# A nanobody against a bacterial winged helix-turn-helix protein

The target was a bacterial winged helix-turn-helix domain-containing protein.

Target sequence: MFKERREYMTELNPFKDNDPAIIQRLVFNLLNKGGKYSSADISIKLHISDPRGHIAKLRQKGVPILDEWCVSELGNRYKRYFIL

Starting nanobody, numbered sequentially along the chain: QVQLVETGGGSVQAGDSLTLSCAASERFDSFEHLGWYRQVPGKEREPVAALMPKTDKTNYADSVEGRFTISRDNAKNTMYLRMSSLKPEDTAVYYCAAQRADDDGDGEDYWGQGTQVTVSS

The two are predicted to dock like this:
Amino acid sequence: MFKERREYMTELNPFKDNDPAIIQRLVFNLLNKGGKYSSADISIKLHISDPRGHIAKLRQKGVPILDEWCVSELGNRYKRYFIL
Amino acid sequence: QVQLVETGGGSVQAGDSLTLSCAASERFDSFEHLGWYRQVPGKEREPVAALMPKTDKTNYADSVEGRFTISRDNAKNTMYLRMSSLKPEDTAVYYCAAQRADDDGDGEDYWGQGTQVTVSS
């Protein structure tokens, strides 16, 4: 599943050449290469404090970011984000 | 509470087409994404197709791209999955789903009951 997405870089890129949204580009690139990430995963990997704000902006740009509920080892529900 | 009801499942032969419908009790415009998922016994439910109501942009799992089409009819509050060139590996229970945006504070997923699709070789 995710190996094929990595091999075929999709043209889901919402950014024009002069778009200054650097953090949103990093979040997009992470999700677009495949995998499912919680907001905590994104924060740690990209060293940012509020990934959900950036995810909302990407969605406004038309990126089809999906989410699903998961249960942590401690029993708490949380969401993971992904692109098909 | 939002209610989603799938119809259109059934048994067909490989190569056939089938269209699933999902009627909603509310308008789709308030949702962040709509989608179709499927589940094979003993496996996890997997996403198949997605539609973003605000942009009408669609996205598909690699295994169905080019064969399946997600669409909607806002007047009927109904979304569809048109499945063509069906294969035995498409056999599954298909679910429709709708998700509100996280920033609205709702966050809940809404799921239909599922409809069986069986594709014989």

Every structure and binding effect here came from a prediction model, so these are plausible guesses rather than measurements.

## CDR3 and the target's strands

The first candidate made the replacement Asp102Pro in the binder's CDR3. Asp102 formed a salt bridge with target Lys79 and a hydrogen bond to target Tyr81, although it also sat near the like-charged target Asp67. Predicted affinity fell, so the starting design remained the parent sequence. The model could not place the variant reliably, perhaps because proline supplies neither polar interaction.

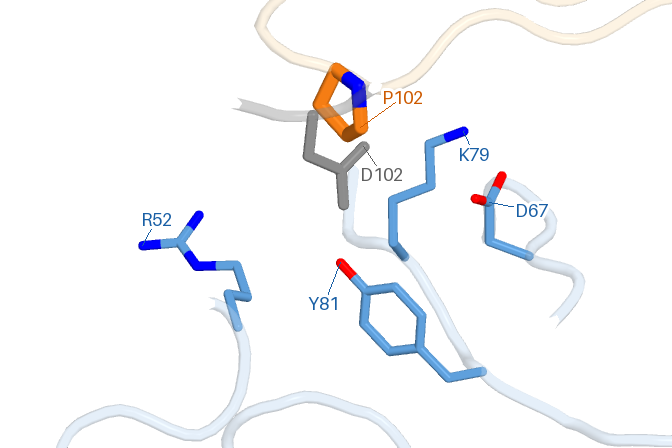
Asp102Pro is shown near target Asp67, Lys79 and Tyr81, with the old side chain gray, the new one orange and target residues blue. Throughout, dashed lines are the polar contacts of just the one model drawn; a bond that most other predictions lack is treated as absent in the text.

Next came Gly105Tyr, at a CDR3 position with no steady target contact. This candidate was a better predicted binder and became the parent sequence. Tyr105 made no steady contact either, but binder Gln99 gained a hydrogen bond to target Asp67. Replacing a flexible glycine may have favored a useful loop shape.

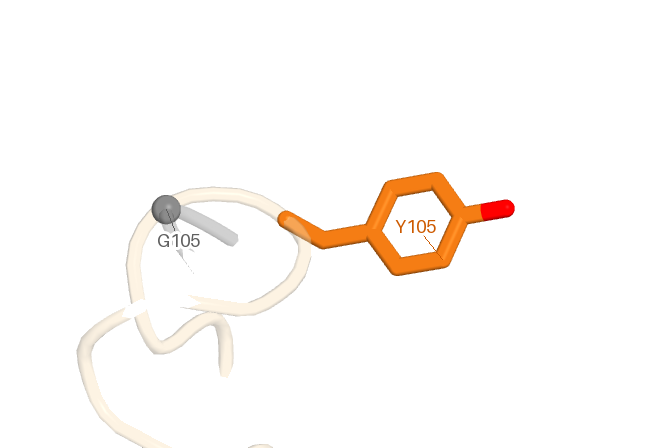
Gly105Tyr is shown with the old binder overlaid on the new pose and no target residue close enough to draw.

Asp102Ala, Asp106Leu, Glu108Ile and Asp109Pro together removed much of CDR3's negative charge. Asp102 had engaged target Lys79 and Tyr81, Glu108 had paired with target Arg77, and Asp106 and Asp109 had grazed target Trp69. The candidate scored far below the parent sequence, with no dependable binding arrangement. Losing acidic partners for a basic surface was a plausible cause, though no replacement could be singled out.

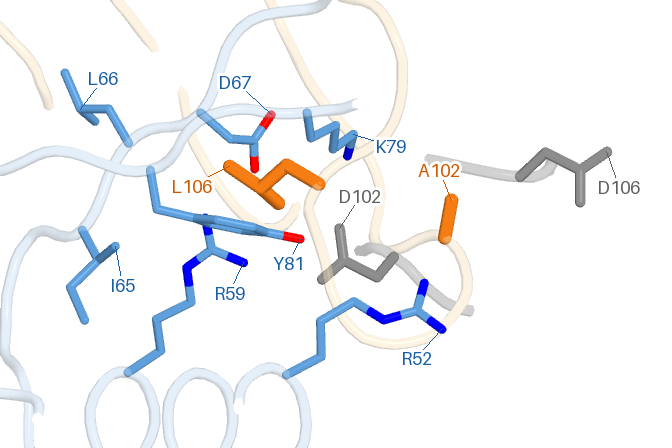
Asp102Ala and Asp106Leu are overlaid on the earlier pose, near target residues including Arg52, Asp67, Lys79 and Tyr81.

Asp102Ile then changed only the aspartate that bonded to target Lys79 and Tyr81. Predicted binding was sharply reduced, and the placement was uncertain. Like proline and alanine, isoleucine lacks a carboxylate, which suggested that this parent sequence relied on those polar bonds.

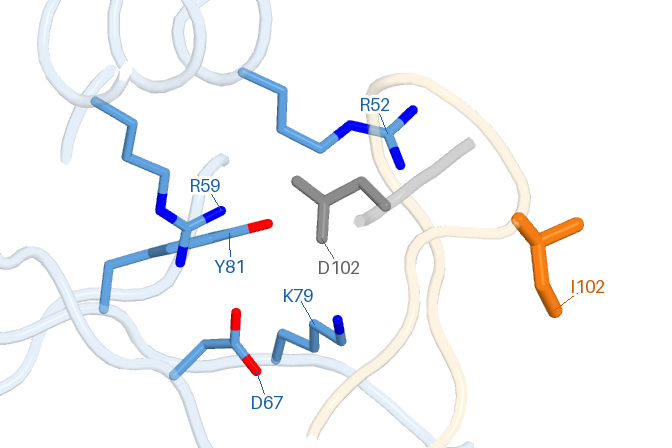
Asp102Ile is overlaid on the earlier pose beside target Asp67, Lys79 and Tyr81.

## CDR2 and the patch around target Leu66

The following candidate combined Ala50Val, Thr55Arg, Arg100Ser and Gly107Lys. Binder Ala50 rested against target Leu66, while Thr55 and Arg100 brushed target Gly62 and Lys79, respectively. The backbone of Gly107 hydrogen-bonded to target Trp69 and Lys79. By the model, this candidate was much less likely to bind, and it had no settled position. Crowding at Leu66 or new positive charges near basic target residues might have contributed.

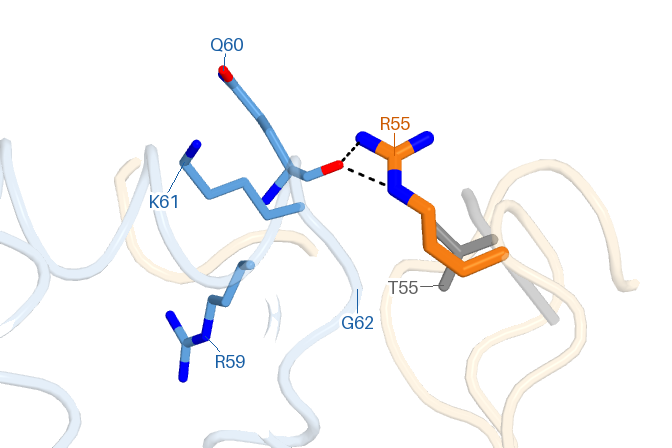
Thr55Arg is shown beside target Arg59, Gln60, Lys61 and Gly62.

Ala50Leu, Thr55Arg, Asn59Ser and Arg100Phe revisited much of that region. Besides the contacts just described for positions 50, 55 and 100, binder Asn59 lay against target Pro64 and Leu84 and hydrogen-bonded to the Leu84 backbone. Predicted affinity dropped steeply, and no reliable complex emerged. Serine may have been too short for that bond, or leucine too large at position 50, but the effects were not separated.

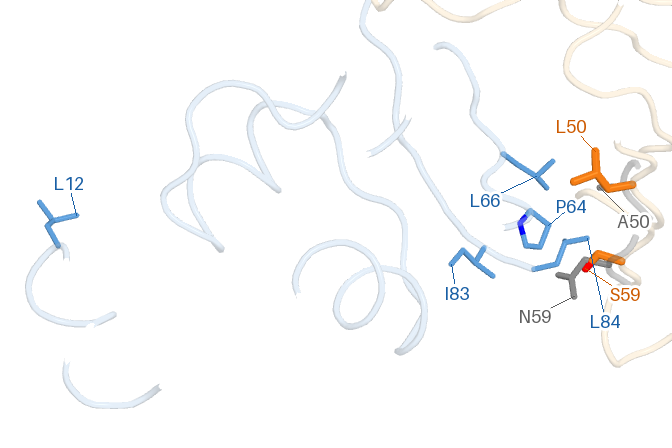
Asn59Ser and Ala50Leu are shown near target Pro64, Leu66 and Leu84.

## The loops around target Arg59 and Asp67

Glu32Leu changed a CDR1 residue that lay against Arg59, on a target helix, and formed a salt bridge with it. The candidate was a far poorer predicted binder, and the model could not dock it with confidence. In this parent sequence, the charge pair probably helped hold the binder in place.

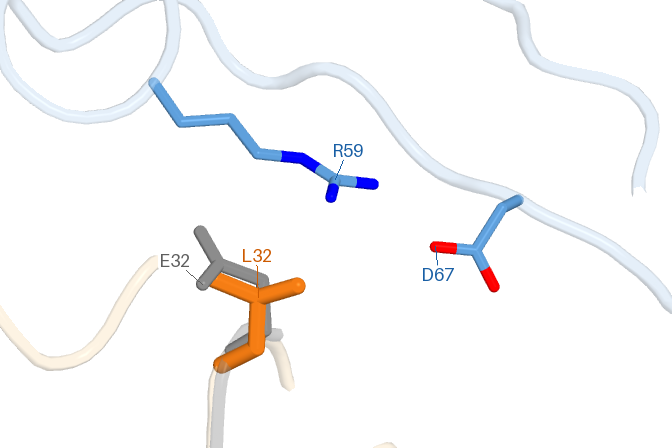
Glu32Leu is overlaid on the earlier pose near target Arg59 and Asp67.

Asp106Pro altered a CDR3 residue that only skimmed target Trp69. It scored far below the parent sequence and yielded no trustworthy placement. So light a contact did not explain the loss, although proline might have distorted the backbone next to Gly107.

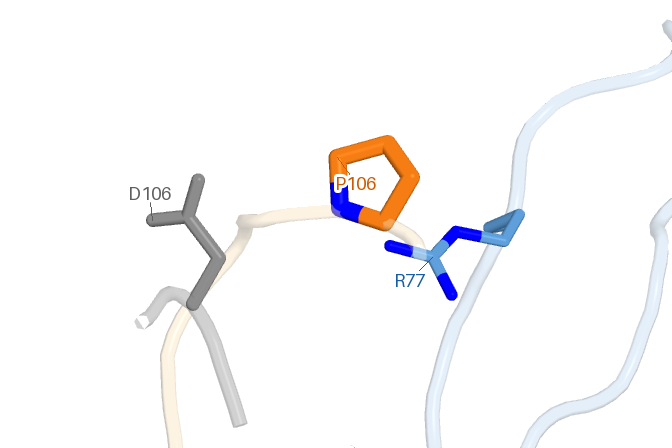
Asp106Pro is overlaid on the earlier pose near target Arg77.

His33Tyr, Lys57Ile, Gln99Arg and Glu108Ser spanned all three binding loops. Binder His33 touched target Leu66 and hydrogen-bonded to the backbone of target Asp67, with which Gln99 also formed a hydrogen bond. Lys57 lay against target Gly62, and Glu108 paired with target Arg77. Predicted affinity rose, and all four replacements entered the parent sequence.

The binder shifted on the target. Tyr33 and Ile57 kept their predecessors' contacts, and Arg99 formed a salt bridge with Asp67 despite the positive target Arg59 and Lys79 nearby. Ser108 made no steady contact, and binder Asp102 gave up its bonds to Lys79 and Tyr81. Meanwhile, binder Pro47 reached target Leu66, and Met52 reached target Gly62 and Val63. The new charge pair and wider nonpolar contact may have outweighed the losses, but the gain belonged to the group.

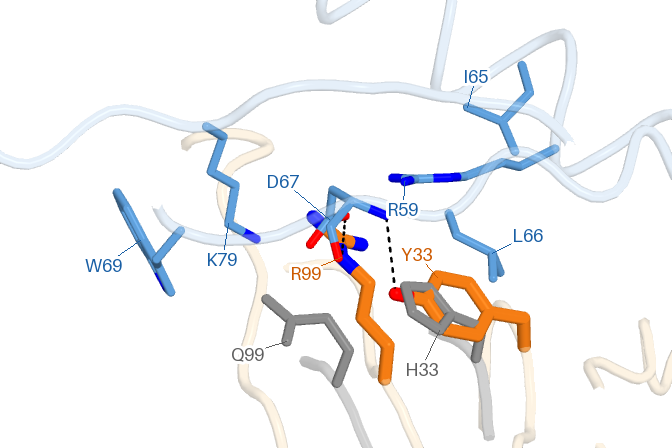
Gln99Arg and His33Tyr are shown among target Arg59, Leu66, Asp67 and Lys79.

Another candidate carried Tyr33His, Met52Leu, Thr55Pro and Asp104Pro. Binder Tyr33 contacted target Leu66 and Asp67, Met52 lay across target Arg59, Gly62, Val63 and Pro64, and Thr55 touched Gly62. The backbone of Asp104 hydrogen-bonded to target Arg52. Predicted binding was greatly reduced, leaving the arrangement unresolved. The prolines may have strained their loops, or branched leucine may have fitted less well than flexible methionine.

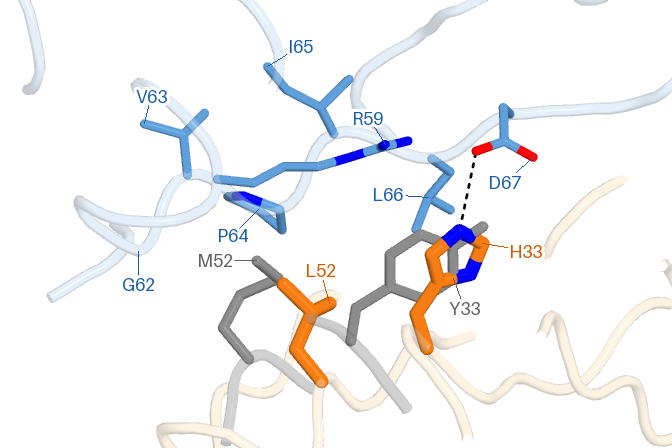
Met52Leu and Tyr33His are shown with target Arg59 and the stretch from Gly62 to Asp67.

Tyr33Trp, Ala50Ser, Tyr105Lys and Asp109Asn followed. Binder Tyr33 and Ala50 both met target Leu66, Tyr105 now lay on target Arg52, Gly53 and Ala56, and Asp109 sat near the like-charged target Asp67. The model judged this candidate far less likely to bind and found no convincing position for it. Possible causes included extra bulk and polarity at Leu66, or a lysine facing Arg52.

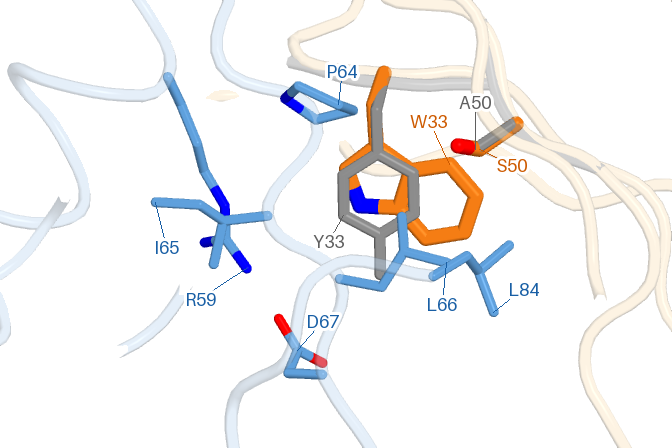
Tyr33Trp and Ala50Ser are overlaid on the earlier pose near target Pro64, Leu66 and Asp67.

Glu32Leu was then tried in the current parent sequence, where Glu32 still touched target Arg59 and formed a salt bridge with it. This time the candidate scored above the parent sequence and replaced it. Leu32 kept touching Arg59, presumably along the arginine's hydrocarbon stem. Elsewhere, binder Pro47 lost contact with target Leu66, Asp104 with Arg52, and Tyr105 with Gly53. The contacts did not fully explain the gain, but the shifted pose and the Arg99 anchor may have made the old salt bridge dispensable.

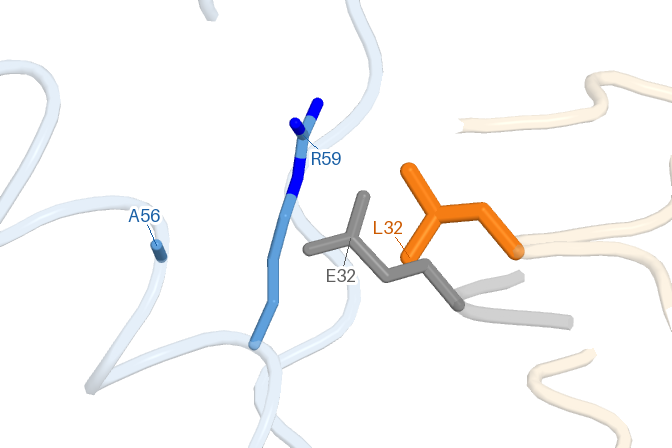
Glu32Leu is shown beside target Ala56 and Arg59.

Leu32Lys changed that same residue lying against target Arg59. Predicted affinity fell sharply, and the binder's placement became unreliable. Unlike glutamate or leucine, lysine brought a positive charge toward the arginine, making repulsion a likely reason.

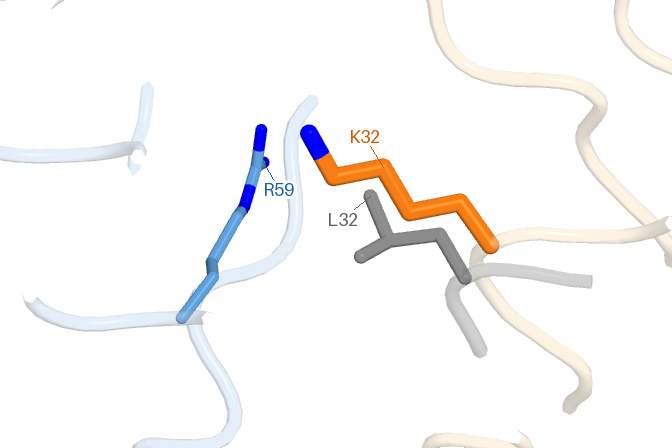
Leu32Lys is shown beside target Arg59.

Arg99Ser replaced the binder arginine that paired with target Asp67 while sitting near target Lys79. The result was a much poorer predicted binder. Ser99 made no steady target contact, apparently being too short to reach the aspartate that both glutamine and arginine had engaged.

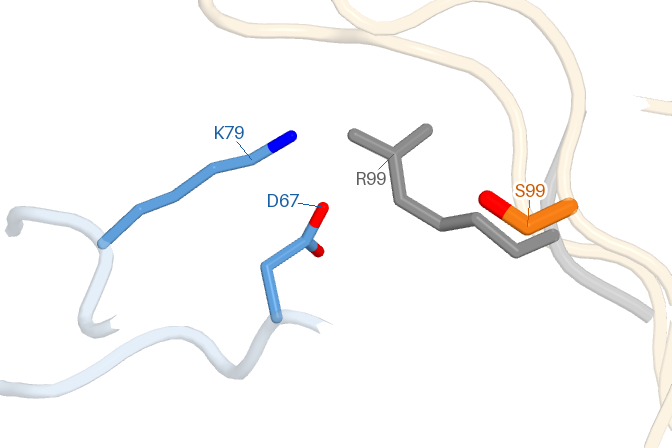
Arg99Ser is shown near target Asp67 and Lys79.

## Loop positions at the edge of the interface

Pro53Val in CDR2 came with Arg100Ser, Ala101Asp and Asp104Ser in CDR3, none of whose old residues steadily touched the target. Predicted binding was improved, and this candidate became the parent sequence. The new residues made no steady contacts either, so any benefit was presumably indirect, through loop shape or overall charge. Arg100Ser had earlier belonged to a losing group, a reminder that a group's outcome says little about each member.

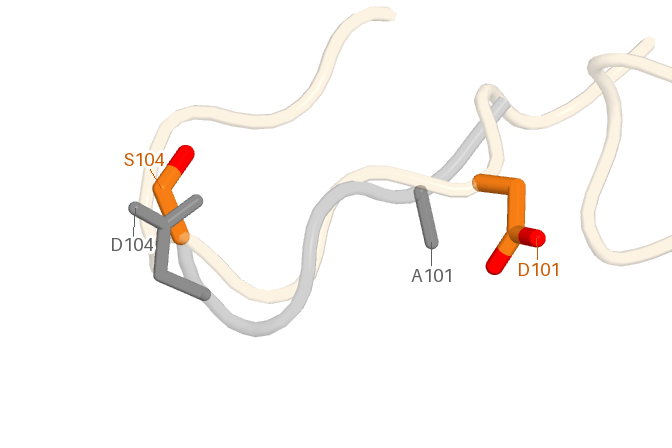
Asp104Ser and Ala101Asp are shown with no target residue close enough to draw.

Phe28Leu altered a CDR1 residue that also lacked steady target contact. Predicted binding was essentially unchanged, and the parent sequence was retained. Leu28 likewise made no steady contact, which probably explained the indifference.

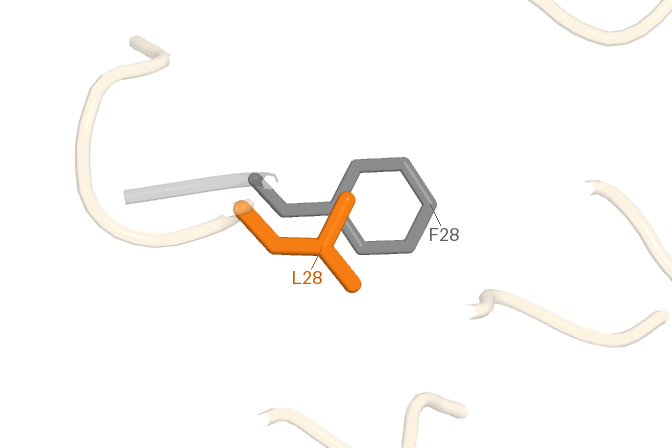
Phe28Leu is shown with no target residue close enough to draw.

## The interface as a whole

The best design carried Glu32Leu, His33Tyr, Pro53Val, Lys57Ile, Gln99Arg, Arg100Ser, Ala101Asp, Asp104Ser, Gly105Tyr and Glu108Ser. It was a far better predicted binder than the starting nanobody, although confidence in its interface was only moderate.

Final sequence: QVQLVETGGGSVQAGDSLTLSCAASERFDSFLYLGWYRQVPGKEREPVAALMVKTDITNYADSVEGRFTISRDNAKNTMYLRMSSLKPEDTAVYYCAARSDDDSYDGSDYWGQGTQVTVSS

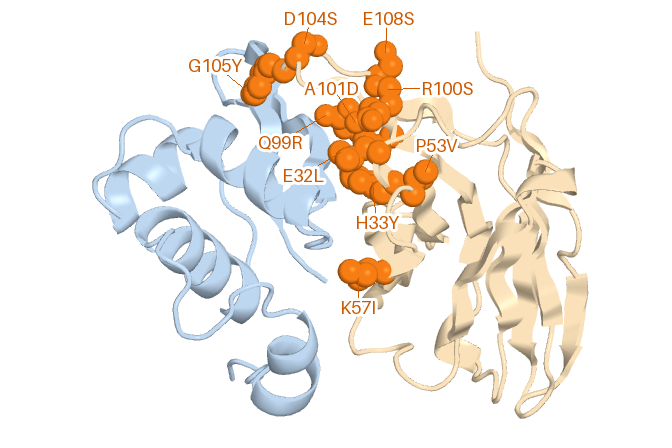
The final complex shows the target in pale blue and the binder in pale orange, with side chains that differ from the start as orange spheres.

The predictions favored a long, positive side chain at binder position 99 to pair with target Asp67. Beside it, aromatic Tyr33 covered target Leu66 and hydrogen-bonded to the Asp67 backbone. Binder Tyr105 ended up against target Trp69, Tyr78 and Lys79, hydrogen-bonding to the Lys79 backbone.

The modelled interface also kept largely nonpolar contacts: small binder Ala50 on target Leu66, Met52 and Ile57 around target Pro64, and framework Pro47 on target Phe82 and Leu84. Binder Asn59 added a hydrogen bond to the Leu84 backbone. These positions were never varied alone, so their preferences remained tentative.

Facing target Arg59, the predictions favored glutamate at position 32 before the pose shifted and leucine afterward. They disfavored lysine there, serine at 99, proline at 106, and nonpolar residues at 102 while that aspartate still engaged Lys79 and Tyr81. Above all, they favored side chains suited to the binder's current pose.